# A nanobody against a Terrabacteria methyltransferase

The binder covers a surface of strands, loops and a short helical stretch on a methyltransferase from the Terrabacteria group, possibly one domain of the protein. All structures and all gains or losses in binding are computed, and none has been checked by measurement.

Target: MNNKVCVDLIVPSVEERYNVFIPVNKKTIEIIFLLNKAINDMTDGNFLISEHLSLINADTGAIYNVDNTFLENKILNGTKLILL

Starting nanobody: QVQLVETGGGLVQAGGSLRLSCAASGNTFNITLMGWFRQAPGKQRELVAAITKSGGEIYADSVKGRFTISRDNTKGSVYLQMNSLKPEDTAVYYCAAFNFSSDYNFDQYWGRGTQVTVSS

Predicted structure:
Amino acid sequence: MNNKVCVDLIVPSVEERYNVFIPVNKKTIEIIFLLNKAINDMTDGNFLISEHLSLINADTGAIYNVDNTFLENKILNGTKLILL
Amino acid sequence: QVQLVETGGGLVQAGGSLRLSCAASGNTFNITLMGWFRQAPGKQRELVAAITKSGGEIYADSVKGRFTISRDNTKGSVYLQMNSLKPEDTAVYYCAAFNFSSDYNFDQYWGRGTQVTVSS
């Protein structure tokens, strides 16, 4: 069983789109924190850490439960996600 | 293909209230998310509040309990009720809409912004 998924991550505040691999067994809030840090690093501090705490399915508009893992949230390869 | 027009900004004293409106026109069928962002001089644009097509509401921590977002699905309009305003809420407020029309198409639509100034 593959323990990672490849997702399309859309980040409107910096108008960027990333293709990222995410371990399915980490809690969503932990992933969000890691993404905030990574994007802050890539934008030389132009992305405010801890202000982007919601993850949304770009197709359905569903807001994911941050206490669930990606697996529990049923996020699959190719899922389009919005980080707000 | 989507035009957004903000109204309702202005000058208000701390503790006061304002209600922002965003009128959307054009092809709004595929919009997944609408919301409000703000930018103060010398600062980065930040999320204030958003509402999804399924009705989910998202708020920045700094505005929770003070601001309320709502949507009129019939008109495609989005509203932001801002209560208990503070000087740090001073910014240009932008309405935004986000559309995913195919696997790799991501369209962002932004209004021209409306100034909100909160005096102490």
């Amino acid at each position: 069983m593959n323990n990672k998924v490849c997702v399309d991550l859309i980040v409107p505040s910096v108008e960027e789109r990333y293709n990222v691999f995410i371990p399915v067994n980490k809690k969503t809030i932990e992933i969000i924190f890691l993404l905030n840090k990574a994007i802050n690093d890539m934008t030389d501090g132009n992305f405010l850490i801890s202000e982007h705490l919601s993850l949304i399915n770009a197709d359905t508009g569903a807001i994911y439960n941050v206490d669930n893992t990606f697996l529990e949230n049923k996020i699959l390869n190719g899922t389009k996600l919005i980080l707000l | 293909q989507v035009q957004l027009v903000e109204t309702g900004g202005g000058l208000v004293q701390a503790g006061g209230s304002l209600r922002l409106s965003c009128a959307a026109s054009g092809n709004t069928f595929n919009i997944t998310l609408m919301g409000w962002f703000r930018q103060a001089p010398g600062k980065q644009r930040e999320l204030v509040a958003a509402i999804t097509k399924s009705g989910g509401e998202i708020y920045a921590d700094s505005v929770k309990g003070r601001f309320t977002i709502s949507r009129d699905n019939t008109k495609g309009s989005v509203y932001l009720q801002m209560n208990s305003l503070k000087p740090e809420d001073t910014a240009v407020y932008y309405c935004a809409a986000f559309n995913f029309s195919s696997d790799y198409n991501f369209d962002q639509y932004w209004g021209r912004g409306t100034q909100v100034t909160v005096s102490s």

Numbering is sequential along each chain, rather than by an antibody scheme. Every change is to the binder, and each mutant is compared with the working design, the best so far.

## CDR3 and the strand surface

Q: With Phe100Thr and Phe106Tyr, is binding tightened or loosened?

A: Tightened, by prediction, and both changes enter the working design. Phe100 lay against target Ile10, Ala58 and Ile82, whereas the smaller, polar threonine meets Asp59. Tyr106 keeps target Ile10 and adds Arg17. Neither change can be credited alone.

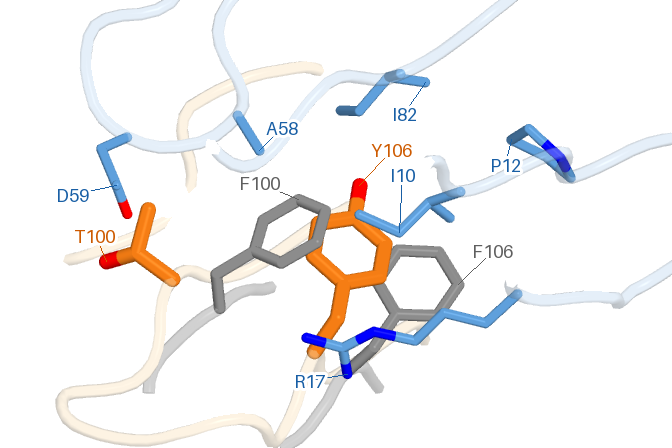
Phe100Thr and Phe106Tyr near target Ile10, Arg17 and Asp59, with old side chains gray, new ones orange and target residues blue. These views use one predicted model apiece and draw its polar contacts as dashes; only those that persist from model to model count as bonds in the text.

## CDR2 and its neighbours

Q: Does the Lys53Asn mutant bind less well than the working design?

A: No, it is predicted to bind better, and Asn53 is kept. Lysine rested against target Thr60, while asparagine hydrogen-bonds to that residue's backbone. A short amide seems well suited to this exposed loop.

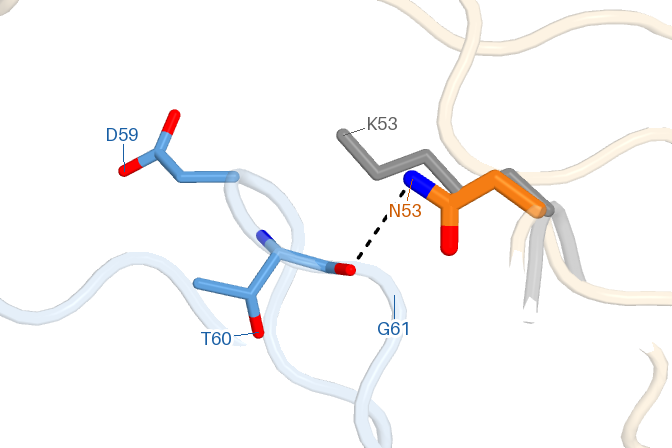
Lys53Asn beside target Asp59, Thr60 and Gly61.

Q: Is the interaction likely to be reinforced by Asn53His and Ile58Asn?

A: No, likely badly undermined. Asn53 bonded to target Thr60, and Ile58 covered target Ser54, Ile56 and Ile63. The mutant cannot be placed reliably, so its contacts are unknown, though an amide plausibly suits those isoleucines poorly.

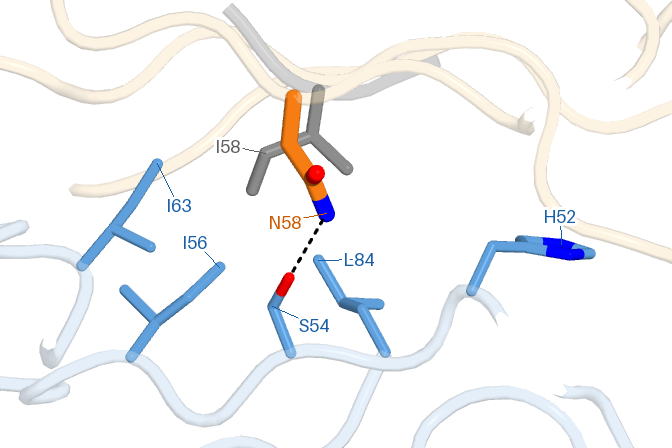
Ile58Asn near target Ser54, Ile56 and Ile63.

Q: With Asn53Ala and Tyr104Thr, does the binder hold on as well as before?

A: No, its predicted hold is weaker. Alanine loses the bond to target Thr60, a plausible cause. In CDR3, position 104 only grazes target Arg17 and Lys80 with either side chain.

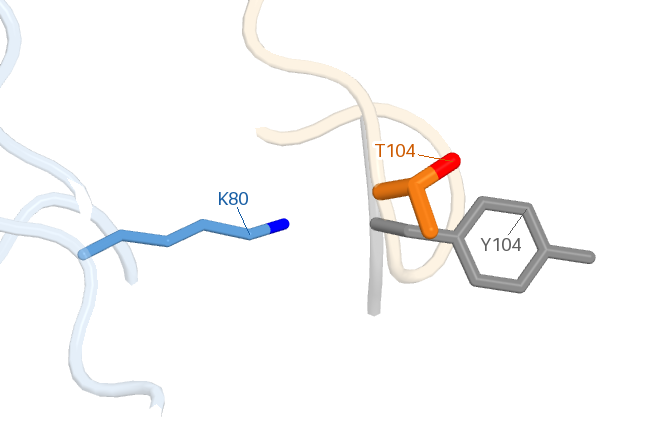
Tyr104Thr near target Lys80.

Q: Do Ile58Val, Thr100Asn and Tyr106Gln tighten or loosen binding?

A: They loosen it greatly in the model. Val58 keeps target Ser54 but no longer reaches Ile56 or Ile63. Gln106 gives up the tyrosine's packing on target Ile10 and Ala58, while position 100 still meets Asp59. Lost hydrophobic cover at two sites may explain the drop.

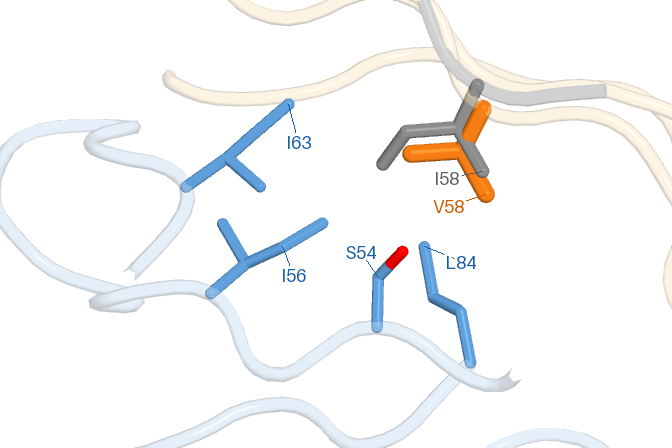
Ile58Val near target Ser54, Ile56 and Ile63.

Q: Does the mutant with Thr52Asn, Ser54Arg and Tyr106Phe bind less well?

A: Yes, less well, as computed. Asn52 gains a bond to the target's Gly61 backbone but loses Ile63. Arg54 finds no lasting partner where serine grazed target Gly61. Phe106 keeps target Ile10 and trades Ala58 for Arg17. No single cause stands out.

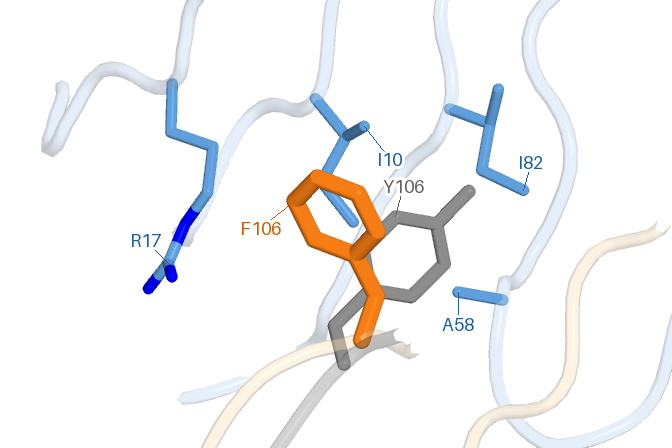
Tyr106Phe near target Ile10, Arg17 and Ala58.

## CDR1, CDR2 and the target loop

Q: Is Thr32Arg likely to reinforce the interaction?

A: No, it likely undermines it severely. In CDR1, Thr32 bonded to the target's Ala58 backbone and nestled against Ala58, Asp59 and Thr60. Arginine contacts only Asp59, bonding to its backbone without forming a salt bridge. Binder Asn53 also loses its bond to target Thr60, suggesting that the long side chain disturbs a close fit.

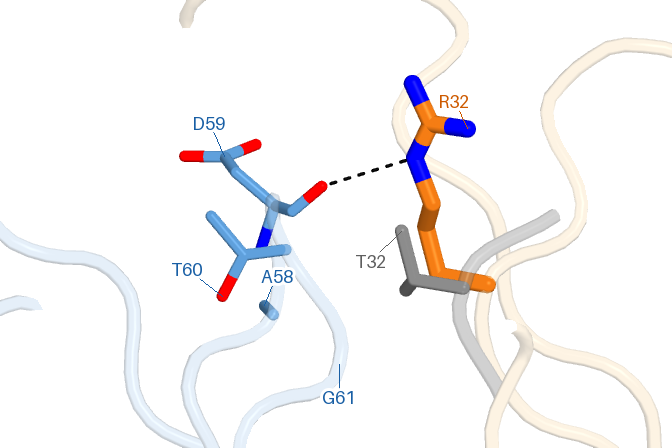
Thr32Arg beside target Ala58, Asp59 and Thr60.

Q: Does the mutant with Thr32Phe, Asn53Ser and Glu57Gly still hold on as well?

A: No, it is expected to hold far less well, and no trustworthy binding position emerges. Thr32 and Asn53 both bonded to the target loop's backbone, while Glu57 merely brushed target Ile63. Replacing the two bonding residues is the likelier cause.

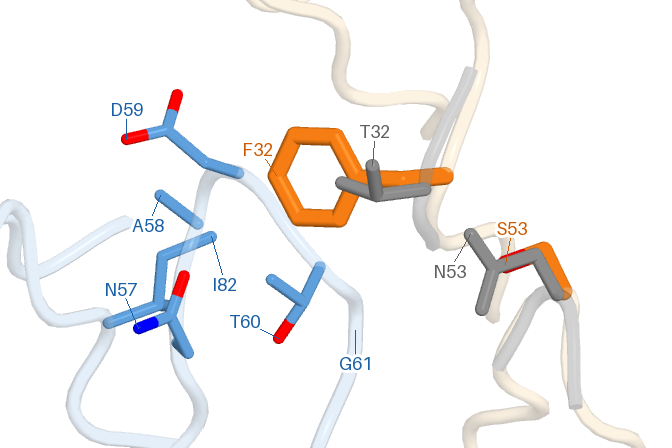
Thr32Phe and Asn53Ser near target Ala58, Asp59 and Thr60.

Q: With Gly56Asn, is binding tightened or loosened?

A: Loosened, by prediction. Asparagine packs against target Ile63, which glycine hardly reached, but binder Thr100 loses target Asp59. The contacts do not clearly explain the result, though CDR2 may need glycine's backbone freedom.

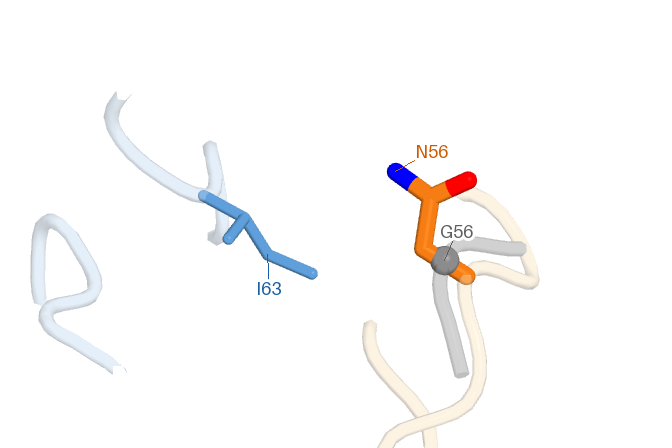
Gly56Asn beside target Ile63.

Q: Does the mutant with Ser54His, Ile58Thr and Asp103Arg bind less well?

A: Yes, far less well in the model, and the binder shifts. His54 has no stable contact, and Thr58 only skims target Ile56 and Ile63, which isoleucine covered. Position 103 loses its backbone bond to target Lys80, where arginine brings a like charge. Binder Thr32 also loses its bond to target Ala58.

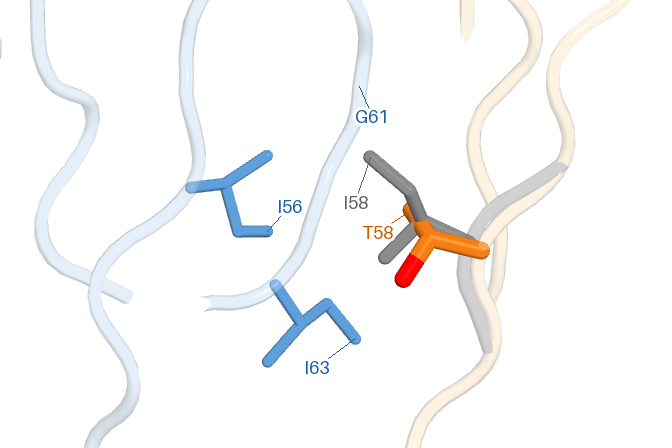
Ile58Thr near target Ile56 and Ile63, with the old binder laid onto the new pose.

## CDR3 and CDR1 across the interface

Q: Are Phe29Ser, Ser54Asp and Gln108Tyr likely to reinforce the interaction?

A: Yes, likely reinforced, and all three join the working design. Neither Ser29 nor Asp54 holds a steady contact, and their predecessors did little. Gln108 grazed target Pro12 and Glu15, whereas Tyr108 lies on Ile10, which binder Tyr106 leaves. Binder Asp107 gains salt bridges to target Arg17 and Lys80, and Tyr104 settles against Arg17, though binder Asp103 loses its backbone bond. This CDR3 rearrangement may explain the gain, but no change is isolated.

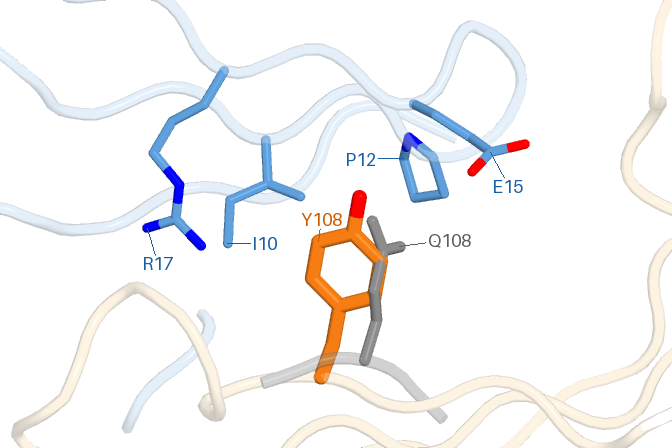
Gln108Tyr near target Ile10, Pro12, Glu15 and Arg17.

Q: With Thr32Arg and Ser101Asp, does the binder still hold on as well?

A: No, its computed hold is much weaker. Arg32 again swaps threonine's close fit for a bond to the target's Asp59 backbone. Position 101 loses its backbone bond to target Lys80, despite aspartate's complementary charge, and binder Asp107's salt bridges disappear.

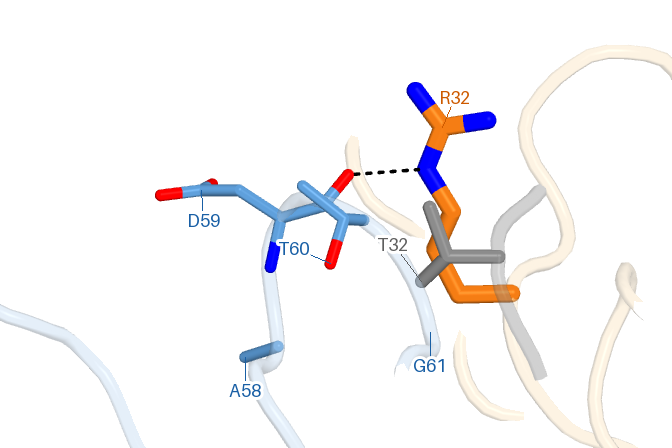
Thr32Arg beside target Ala58, Asp59 and Thr60.

Q: Do Phe98Leu and Thr100His tighten or loosen binding?

A: They are predicted to loosen it sharply. Leu98 keeps target Ile82 but trades Pro12 for Ile10. His100 scarcely reaches target Asp59, where threonine packed, and binder Thr32 slips off Asp59 and Thr60. Either change could be responsible.

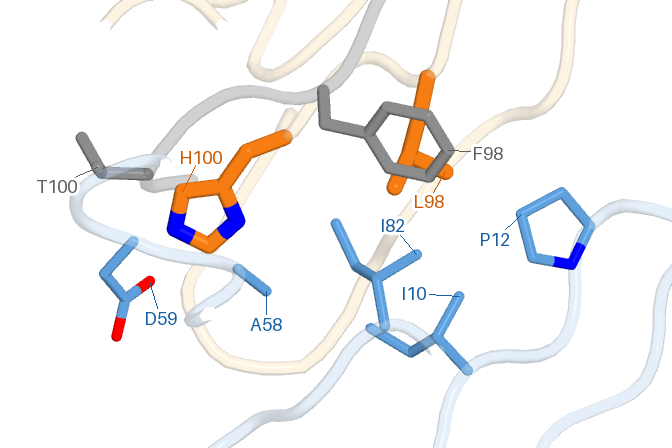
Phe98Leu and Thr100His near target Pro12, Asp59 and Ile82.

Q: Does the mutant with Thr32Arg and Glu57Ala bind less well?

A: Yes, far less well by prediction. Position 57 has no lasting contact before or after. Arg32 forfeits the bond to target Ala58, and binder Asn53 loses Thr60, echoing the effect of Thr32Arg alone.

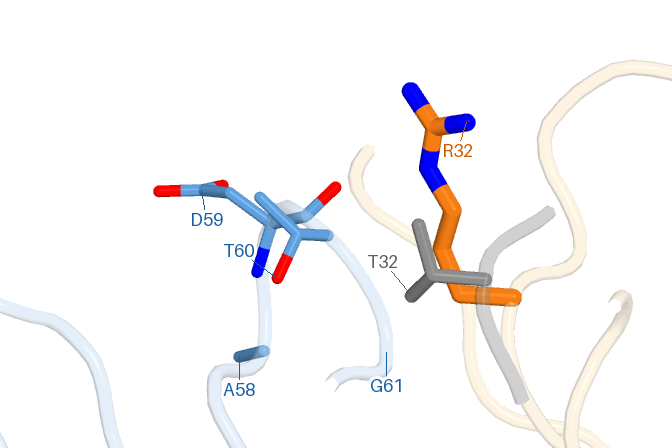
Thr32Arg near target Ala58, Asp59, Thr60 and Gly61.

Q: Is the interaction likely to be reinforced by Thr32Arg and Tyr108Ser?

A: No, likely greatly undermined. Arg32 again bonds only to the target's Asp59 backbone, and serine loses the ring's contact with target Ile10. Since arginine alone does so poorly, the cost of Ser108 is unclear.

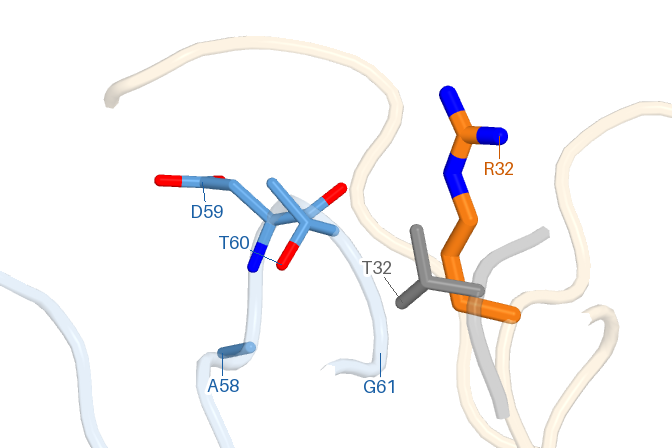
Thr32Arg beside the target loop from Ala58 to Gly61.

Q: Does the mutant with Phe98Trp and Asp107Leu hold on as well as before?

A: No, it is modelled to hold far less well. Trp98 keeps target Ile82 and adds Ile10 and Ala58, but leaves Pro12. Uncharged Leu107 only brushes target Arg17 and cannot form the salt bridges to Arg17 and Lys80. The extra packing apparently fails to offset these losses.

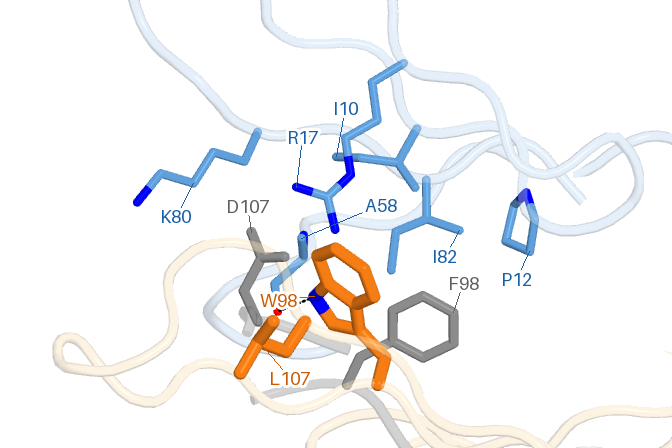
Phe98Trp and Asp107Leu near target Pro12, Arg17, Lys80 and Ile82.

## What this target wants from a binder

The best design carries Phe29Ser, Lys53Asn, Ser54Asp, Phe100Thr, Phe106Tyr and Gln108Tyr. It is predicted to bind far better than the starting nanobody, with a confidently modelled interface.

Best design: QVQLVETGGGLVQAGGSLRLSCAASGNTSNITLMGWFRQAPGKQRELVAAITNDGGEIYADSVKGRFTISRDNTKGSVYLQMNSLKPEDTAVYYCAAFNTSSDYNYDYYWGRGTQVTVSS

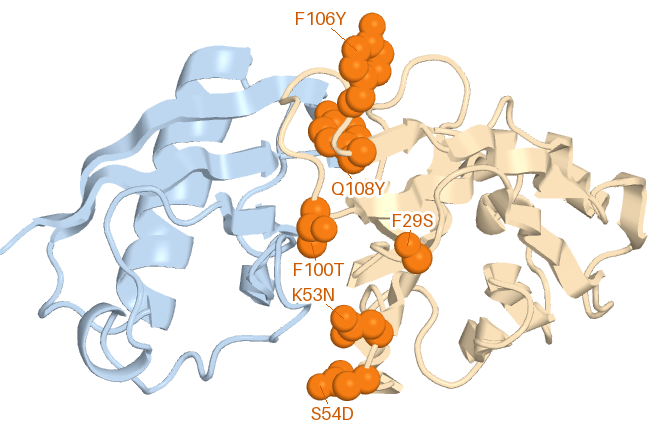
The whole final complex, with the target pale blue, the binder pale orange and side chains that differ from the start as orange spheres.

Along the target loop from Ala58 to Gly61, the predictions favor compact polar binder residues. Thr32 and Asn53 bond to its backbone, Thr52 and Thr100 pack against it, and Gly56 is best left alone. Of these, positions 32, 53 and 56 are tested singly.

Over the target's hydrophobic surface, they favor binder Ile58 on Ile56 and Ile63, Phe98 on Pro12 and Ile82, and Tyr108 on Ile10. The binder's framework helps too, with Phe37 and Trp110 on target Pro12, Leu47 on Leu84, and Arg45 paired with Glu15. Target Arg17 and Lys80 appear to want the negative charge of binder Asp107, supported by Tyr104 and the backbone of Ser101.

The predictions argue most clearly against arginine at binder position 32. From combined changes, they also discourage smaller or polar residues at 58, leucine or tryptophan at 98, and removing the charge at 107.